The target was a GIY-YIG domain-containing protein.

Target sequence: MPTKTVKFKKENIDTLPNNKPIVYKIFNKNEENIYTGHSKKGQGQDRIKDHLPGGQDPVPAGVKVRIEQKQSVAEAQKSESTIIKRSQPKHNKIGK

Starting nanobody (VHH), numbered sequentially along the chain: EVQLVESGGGLVQAGGSLRLSCVASGITISNSLLAWYRQPPGNERDWVATIDGSKTEYADSVKGRFTVSRDNAKNTLYLQMNSLEPEDTATYYCWDSRHKIWGQGTLVTVSS

Here is the predicted structure of the unmutated complex.
């Protein structure tokens, strides 16, 4: 499945495909993955917008987001878990 | 009862300085990742600065001019803003990522 990367802004997130489950990464200006998440079909744009400064779960210092569409939520969740285990994104640990 | 309250905003001339405070009550912020955001009039809210333990990060637009700090004894987050520009005009908000709460905001207006 192809990946797509956009600036971490509402107008750019609104251009992302929304017709399949996704795994996504939010990057800082140093190209570091600072947050990884997943979503169900039709929910990817809203889930990513929750991480914007005006959202319910903001991710500070994010400048771009990259998505990869998956065939199922289970595949998206598995990909998410693998990425979190390998790269340990800073903001996936905040809720401690 | 649980809240963050920003203060220290106001009208300032370009080139001037302000120090913003964000006082927490009902929670302790000493172990939180804390952030400052700002919302310019008519625009989206933007990230400004983060403090996590001793580590700080800044948006490029404020780096070298703004300093975030924390006084755990006073349960207070600070933002020192120097060399202010009209583009810094915004409502400034503090955010506690551990407790998932926002402050109410304090308005900074920088006139030319």

All structures and effects on binding described here were computed, and none was measured experimentally.

## E57Q in CDR2

The E57Q variant showed poorer predicted binding than the starting design, which remained the reference. Binder Glu57 had formed a salt bridge with target Lys90. Glutamine is similar in size but uncharged, so the loss of that attraction was a plausible cause, although the variant could not be placed reliably on the target.

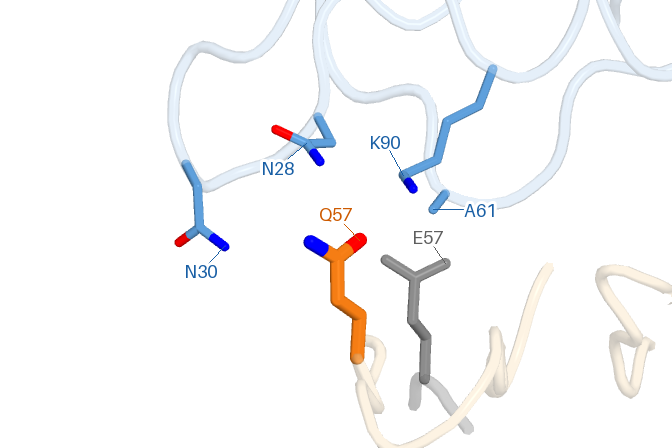
The E57Q swap near target Ala61 and Lys90, with the old side chain in gray, the new one in orange and target residues in blue. Each close-up shows one of several predicted models, with close polar atoms joined by dashes; a bond that most other predictions lack is treated as absent in the text.

## L33E in CDR1

In this binder, L33E was predicted to reduce binding, and it was not retained. Binder Leu33 had rested against target His91 and Ile94, whereas the glutamate variant had no well-defined binding mode. A carboxylate is costly to remove from water and was probably a poor substitute for leucine in this packing role.

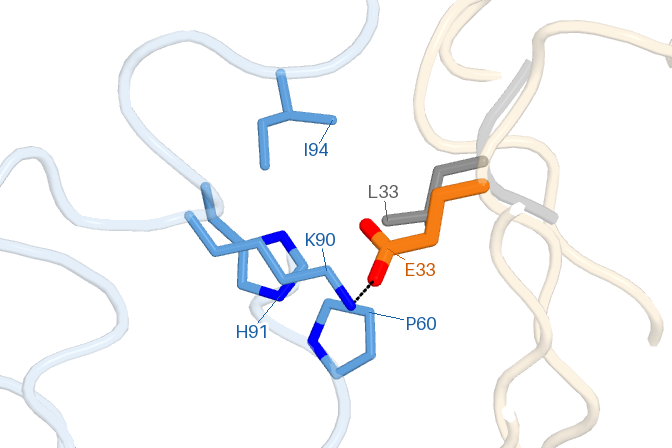
The L33E swap beside target Lys90, His91 and Ile94.

## S97D in CDR3

The S97D variant was expected to bind the target worse than the reference. Binder Ser97 had only grazed target Ile94, and with aspartate the arrangement of the complex became uncertain. Since serine had little contact to lose, the penalty may have come from introducing a charge beside a nonpolar side chain.

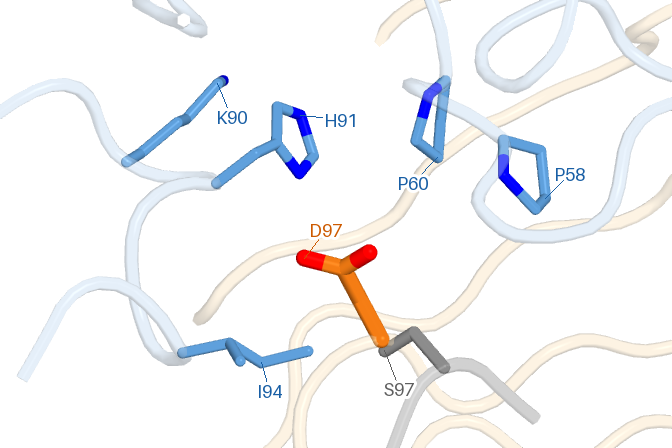
The S97D swap with target Pro58, Pro60, His91 and Ile94.

## S97P in CDR3

Tighter binding was computed for S97P, and this variant became the reference. In place of serine's marginal contact with target Ile94, binder Pro97 packed against target Pro60 and His91. Its compact, nonpolar ring probably suited those cyclic side chains, and proline may also have stiffened CDR3.

Other contacts shifted as well. Binder Leu33 gained packing against target Lys90, and binder Tyr37 against target Pro58. Binder Arg45 exchanged its packing on target Pro53 for a hydrogen bond to that residue's backbone. The salt bridge from binder Glu57 to target Lys90 disappeared, so it was evidently dispensable in this arrangement.

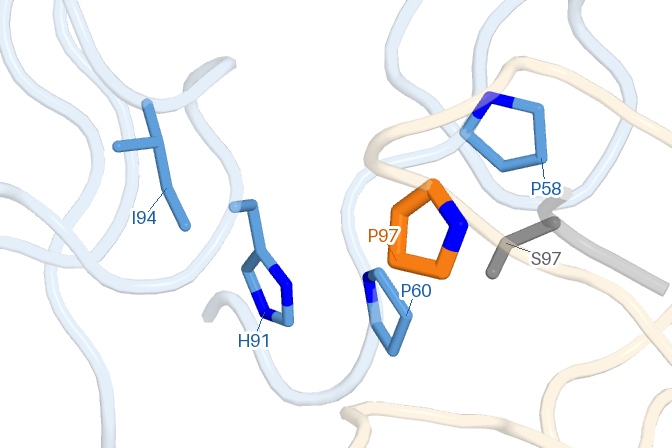
The S97P swap among target Pro58, Pro60, His91 and Ile94.

## L33W in CDR1

With L33W, the nanobody was a far weaker predicted binder than the reference. Binder Leu33 had lain against target Lys90 and His91, but no dependable complex emerged with tryptophan. The rigid indole was probably too bulky for the space that leucine occupied.

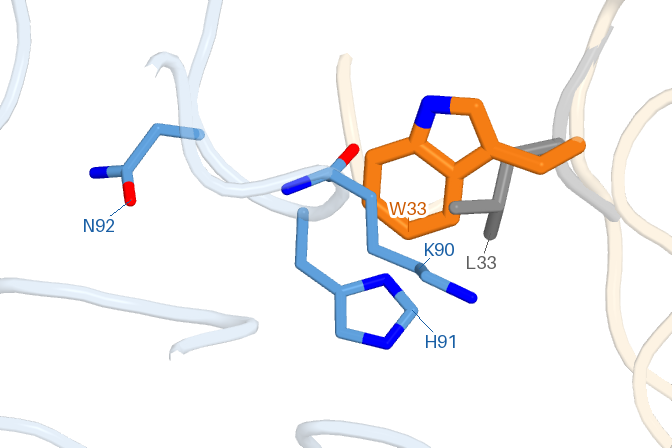
The L33W variant laid onto the reference pose, with target Lys90, His91 and Asn92.

## R98L in CDR3

The R98L variant showed essentially unchanged binding in the prediction and was not carried forward. Binder Arg98 had formed a hydrogen bond to the backbone of target Lys90, while Leu98 leaned on target Lys93 instead. Binder Trp95 also lost its contact with target Pro60. Either the new packing offset these losses, or the lost contacts had contributed little.

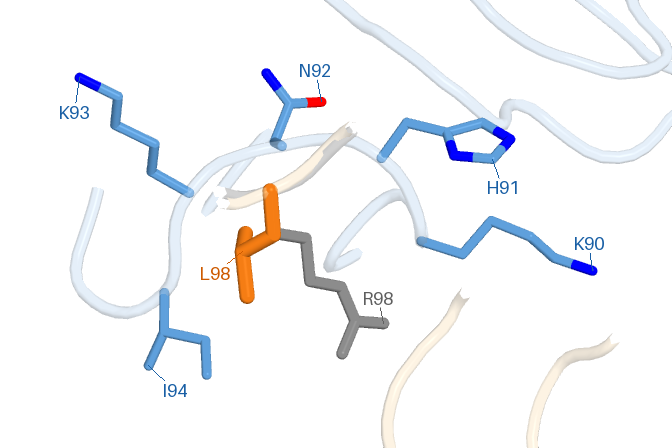
The R98L swap alongside target Lys90, His91 and Lys93.

## R98T in CDR3

In this binder, R98T did not appreciably alter modelled binding, and the reference was kept. Binder Thr98 touched target Ile94 in place of arginine's hydrogen bond to the target Lys90 backbone, and binder Lys55 came close to the like-charged Lys90. Tolerance of so small a residue suggested that neither the length nor the charge of arginine was required.

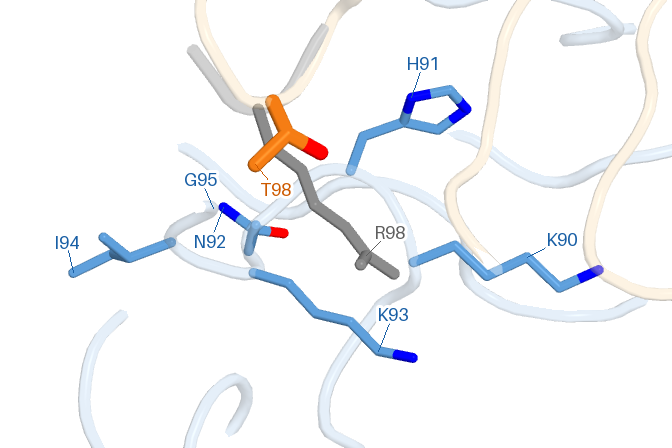
The R98T swap near target Lys90, Lys93 and Ile94.

## P97L in CDR3

The P97L variant was predicted to bind the target worse, so proline stayed. Binder Leu97 met the same target residues, Pro60 and His91, but the surrounding interface changed. Target Lys90 lost its packing with binder Leu33 and its salt bridge with binder Asp52, pairing again with binder Glu57. Binder Trp95 also lost contact with target Pro60. The larger, more flexible leucine apparently kept the local contacts at the expense of neighbouring ones.

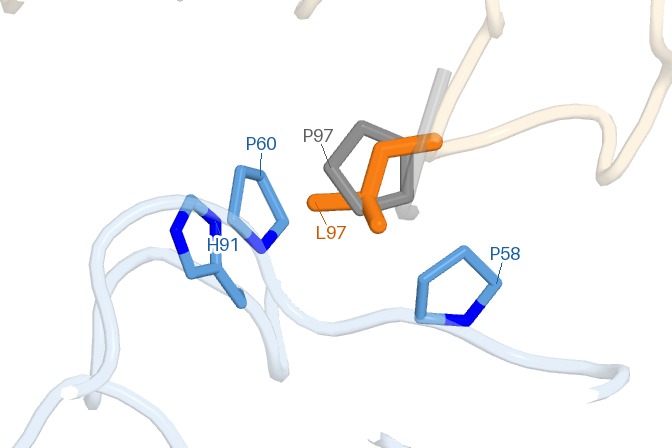
The P97L swap with target Pro58, Pro60 and His91.

## R98W in CDR3

Binding was computed to be about the same with R98W, which left the reference in place. Binder Trp98 preserved the hydrogen bond to the backbone of target Lys90 and lay against target His91 and Lys93, while binder Pro97 lost contact with target Pro60. The position thus accommodated a large aromatic group without any evident net benefit.

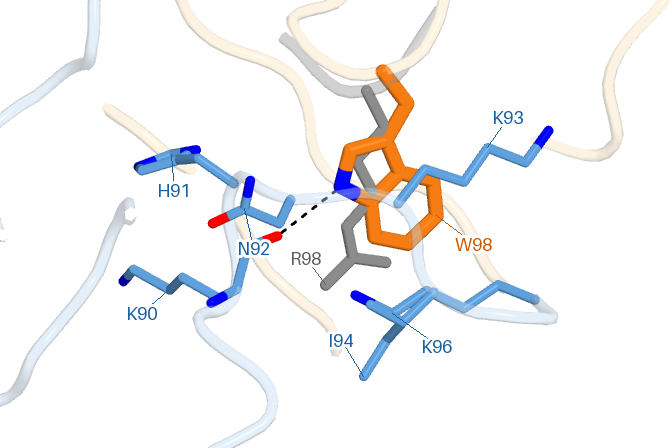
The R98W swap beside target Lys90, His91 and Lys93.

## L33G in CDR1

The nanobody carrying L33G was a much weaker predicted binder than the reference. Glycine removed the side chain that had packed against target Lys90 and His91, and the variant found no convincing position on the target. Together with the glutamate and tryptophan results, this pointed to a need for a medium-sized hydrophobic residue at binder position 33.

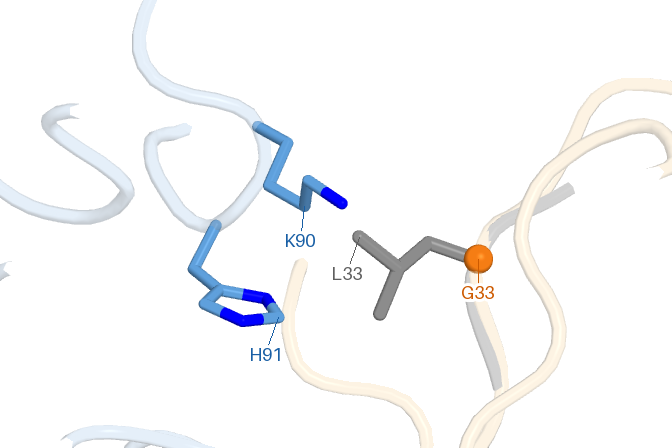
The L33G variant superimposed on the reference pose, with target Lys90 and His91.

## P97Y in CDR3

The P97Y variant showed far poorer predicted binding and was discarded. Binder Pro97 had fitted against target Pro60 and His91, but the tyrosine complex was too uncertain for contacts to be assigned. The large phenolic ring may have crowded the site, and the loop also lost the backbone restraint of proline.

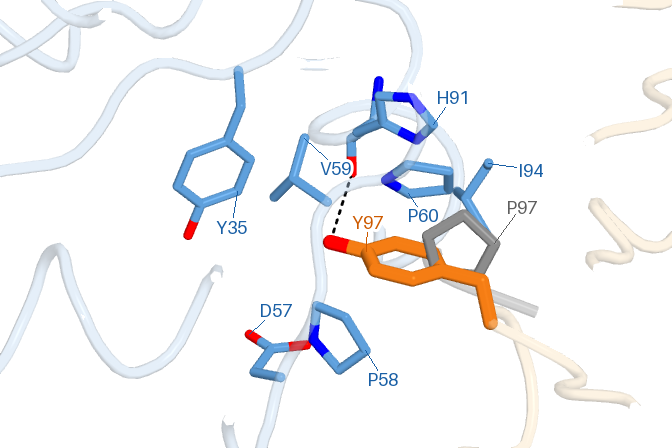
The P97Y swap among target Tyr35, Pro58, Pro60 and His91.

## W95V in CDR3

In this binder, W95V sharply reduced computed binding, and tryptophan was retained. Binder Trp95 had packed across target Asp57, Pro58 and Pro60 and formed a hydrogen bond to the Pro58 backbone. The valine variant gave no trustworthy complex. Valine is also hydrophobic, but it lacks both the broad face and the side-chain hydrogen-bond donor of tryptophan, and either deficit could have mattered.

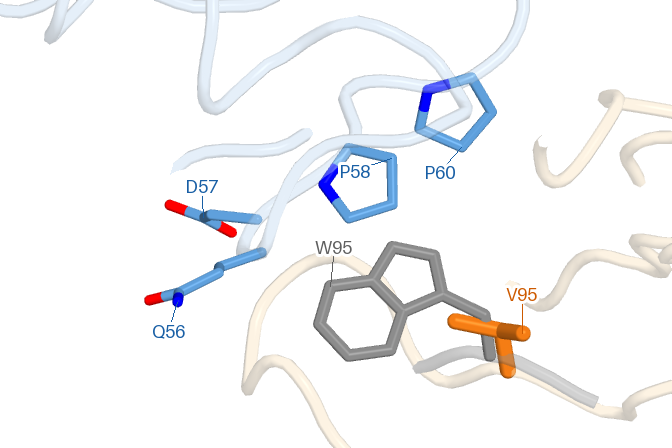
The W95V variant laid onto the reference pose, with target Asp57, Pro58 and Pro60.

## P97Q in CDR3

The P97Q variant was expected to bind the target much worse than the reference. Glutamine replaced the ring that had met target Pro60 and His91, and the binding geometry was left unresolved. A flexible, polar amide probably matched this surface badly. The milder penalty for leucine suggested that aliphatic character helped at binder position 97, though less than when combined with the compact shape of proline.

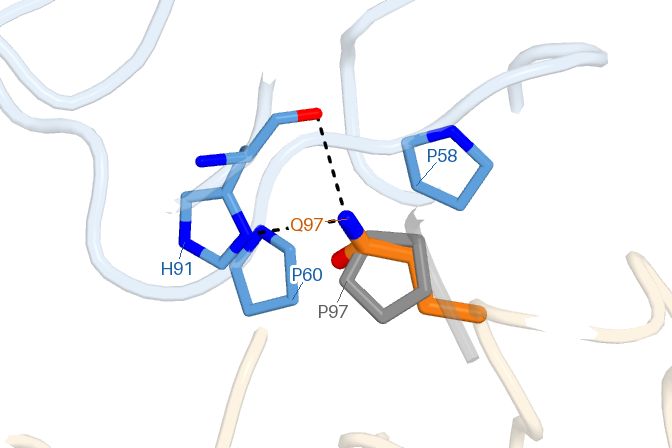
The P97Q swap near target Pro58, Pro60 and His91.

## T50I in CDR2

Tighter binding was computed for T50I, which joined S97P in the new reference. Binder residue 50 contacted target Pro60 both before and after the swap. Isoleucine keeps the branching of threonine but replaces its hydroxyl with hydrocarbon, which probably made a better match to the proline ring. The predicted gain came even though binder Lys55 now lay near the like charge of target Lys90.

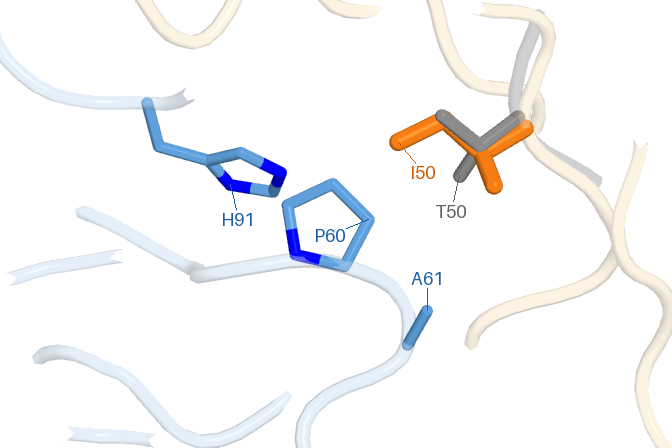
The T50I swap with target Pro60, Ala61 and His91.

## Y58A in CDR2

With Y58A, the nanobody was a stronger predicted binder than the reference, and the swap was carried forward with S97P and T50I. Binder Tyr58 had made a backbone hydrogen bond to target Lys29 in the starting design, but by this stage it had no persistent contact with the target, and neither did Ala58. The contacts therefore did not explain the improvement.

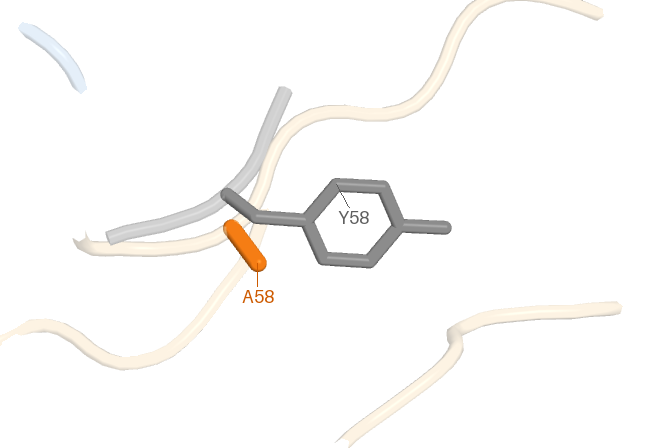
The Y58A swap, with no target residue near enough to be drawn.

## L33Q in CDR1

The L33Q variant showed poorer predicted binding and was not adopted. Binder Gln33 still touched target His91 but lacked leucine's packing against target Lys90. Binder Lys55 no longer sat near that lysine, yet any relief of repulsion was insufficient to compensate. The polar amide was probably less suited than leucine to the hydrocarbon portion of the lysine side chain.

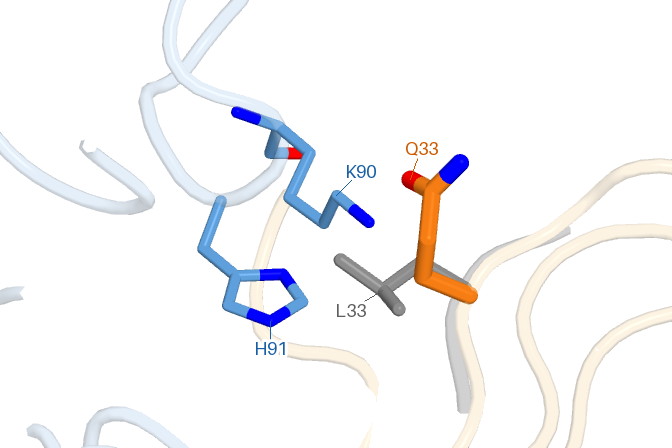
The L33Q swap beside target Lys90 and His91.

## The final design and the preferences of the target

The best design combined T50I, Y58A and S97P. It was predicted to bind far better than the starting nanobody, although its interface was modelled with only moderate confidence.

Final sequence: EVQLVESGGGLVQAGGSLRLSCVASGITISNSLLAWYRQPPGNERDWVAIIDGSKTEAADSVKGRFTVSRDNAKNTLYLQMNSLEPEDTATYYCWDPRHKIWGQGTLVTVSS

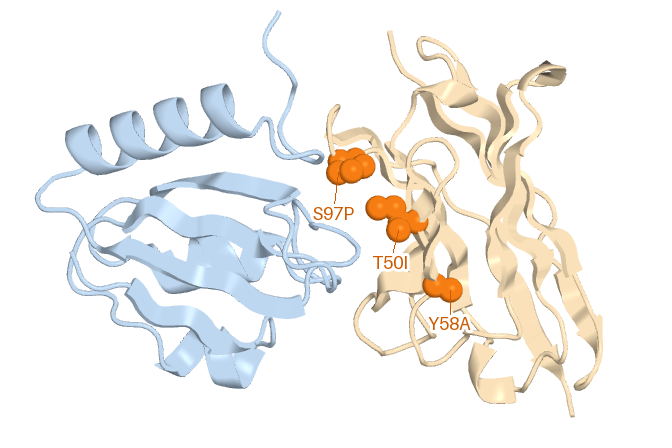
The whole final complex, with the target in pale blue, the binder in pale orange and the side chains changed by T50I, Y58A and S97P as orange spheres.

The predictions favored a binder that covered the proline-rich target loop from Pro53 to Ala61 with nonpolar and aromatic side chains. On the binder, this meant a broad tryptophan at position 95, a compact proline at 97 and isoleucine rather than threonine at 50, all meeting target Pro60. Binder Ala35, Tyr37, Trp47 and Trp102 extended the packing, Arg45 formed hydrogen bonds to the loop backbone, and Lys100 paired with target Asp57, although none of these positions was varied.

At target Lys90 and His91, the predictions favored a medium-sized hydrophobic side chain, leucine, at binder position 33. Acidic binder residues met the target lysines, with Asp52 pairing with Lys90 and Glu57 with Lys29 in the final model. Binder position 98 tolerated varied chemistry, and alanine was preferred to tyrosine at 58 for reasons that remained unclear.

The swaps to avoid, according to the predictions, were polar, charged or bulky residues or glycine at binder position 33, any of the tested replacements for Pro97, and the reduction of Trp95 to valine. Neutralizing Glu57 was also unfavorable, at least in the starting design.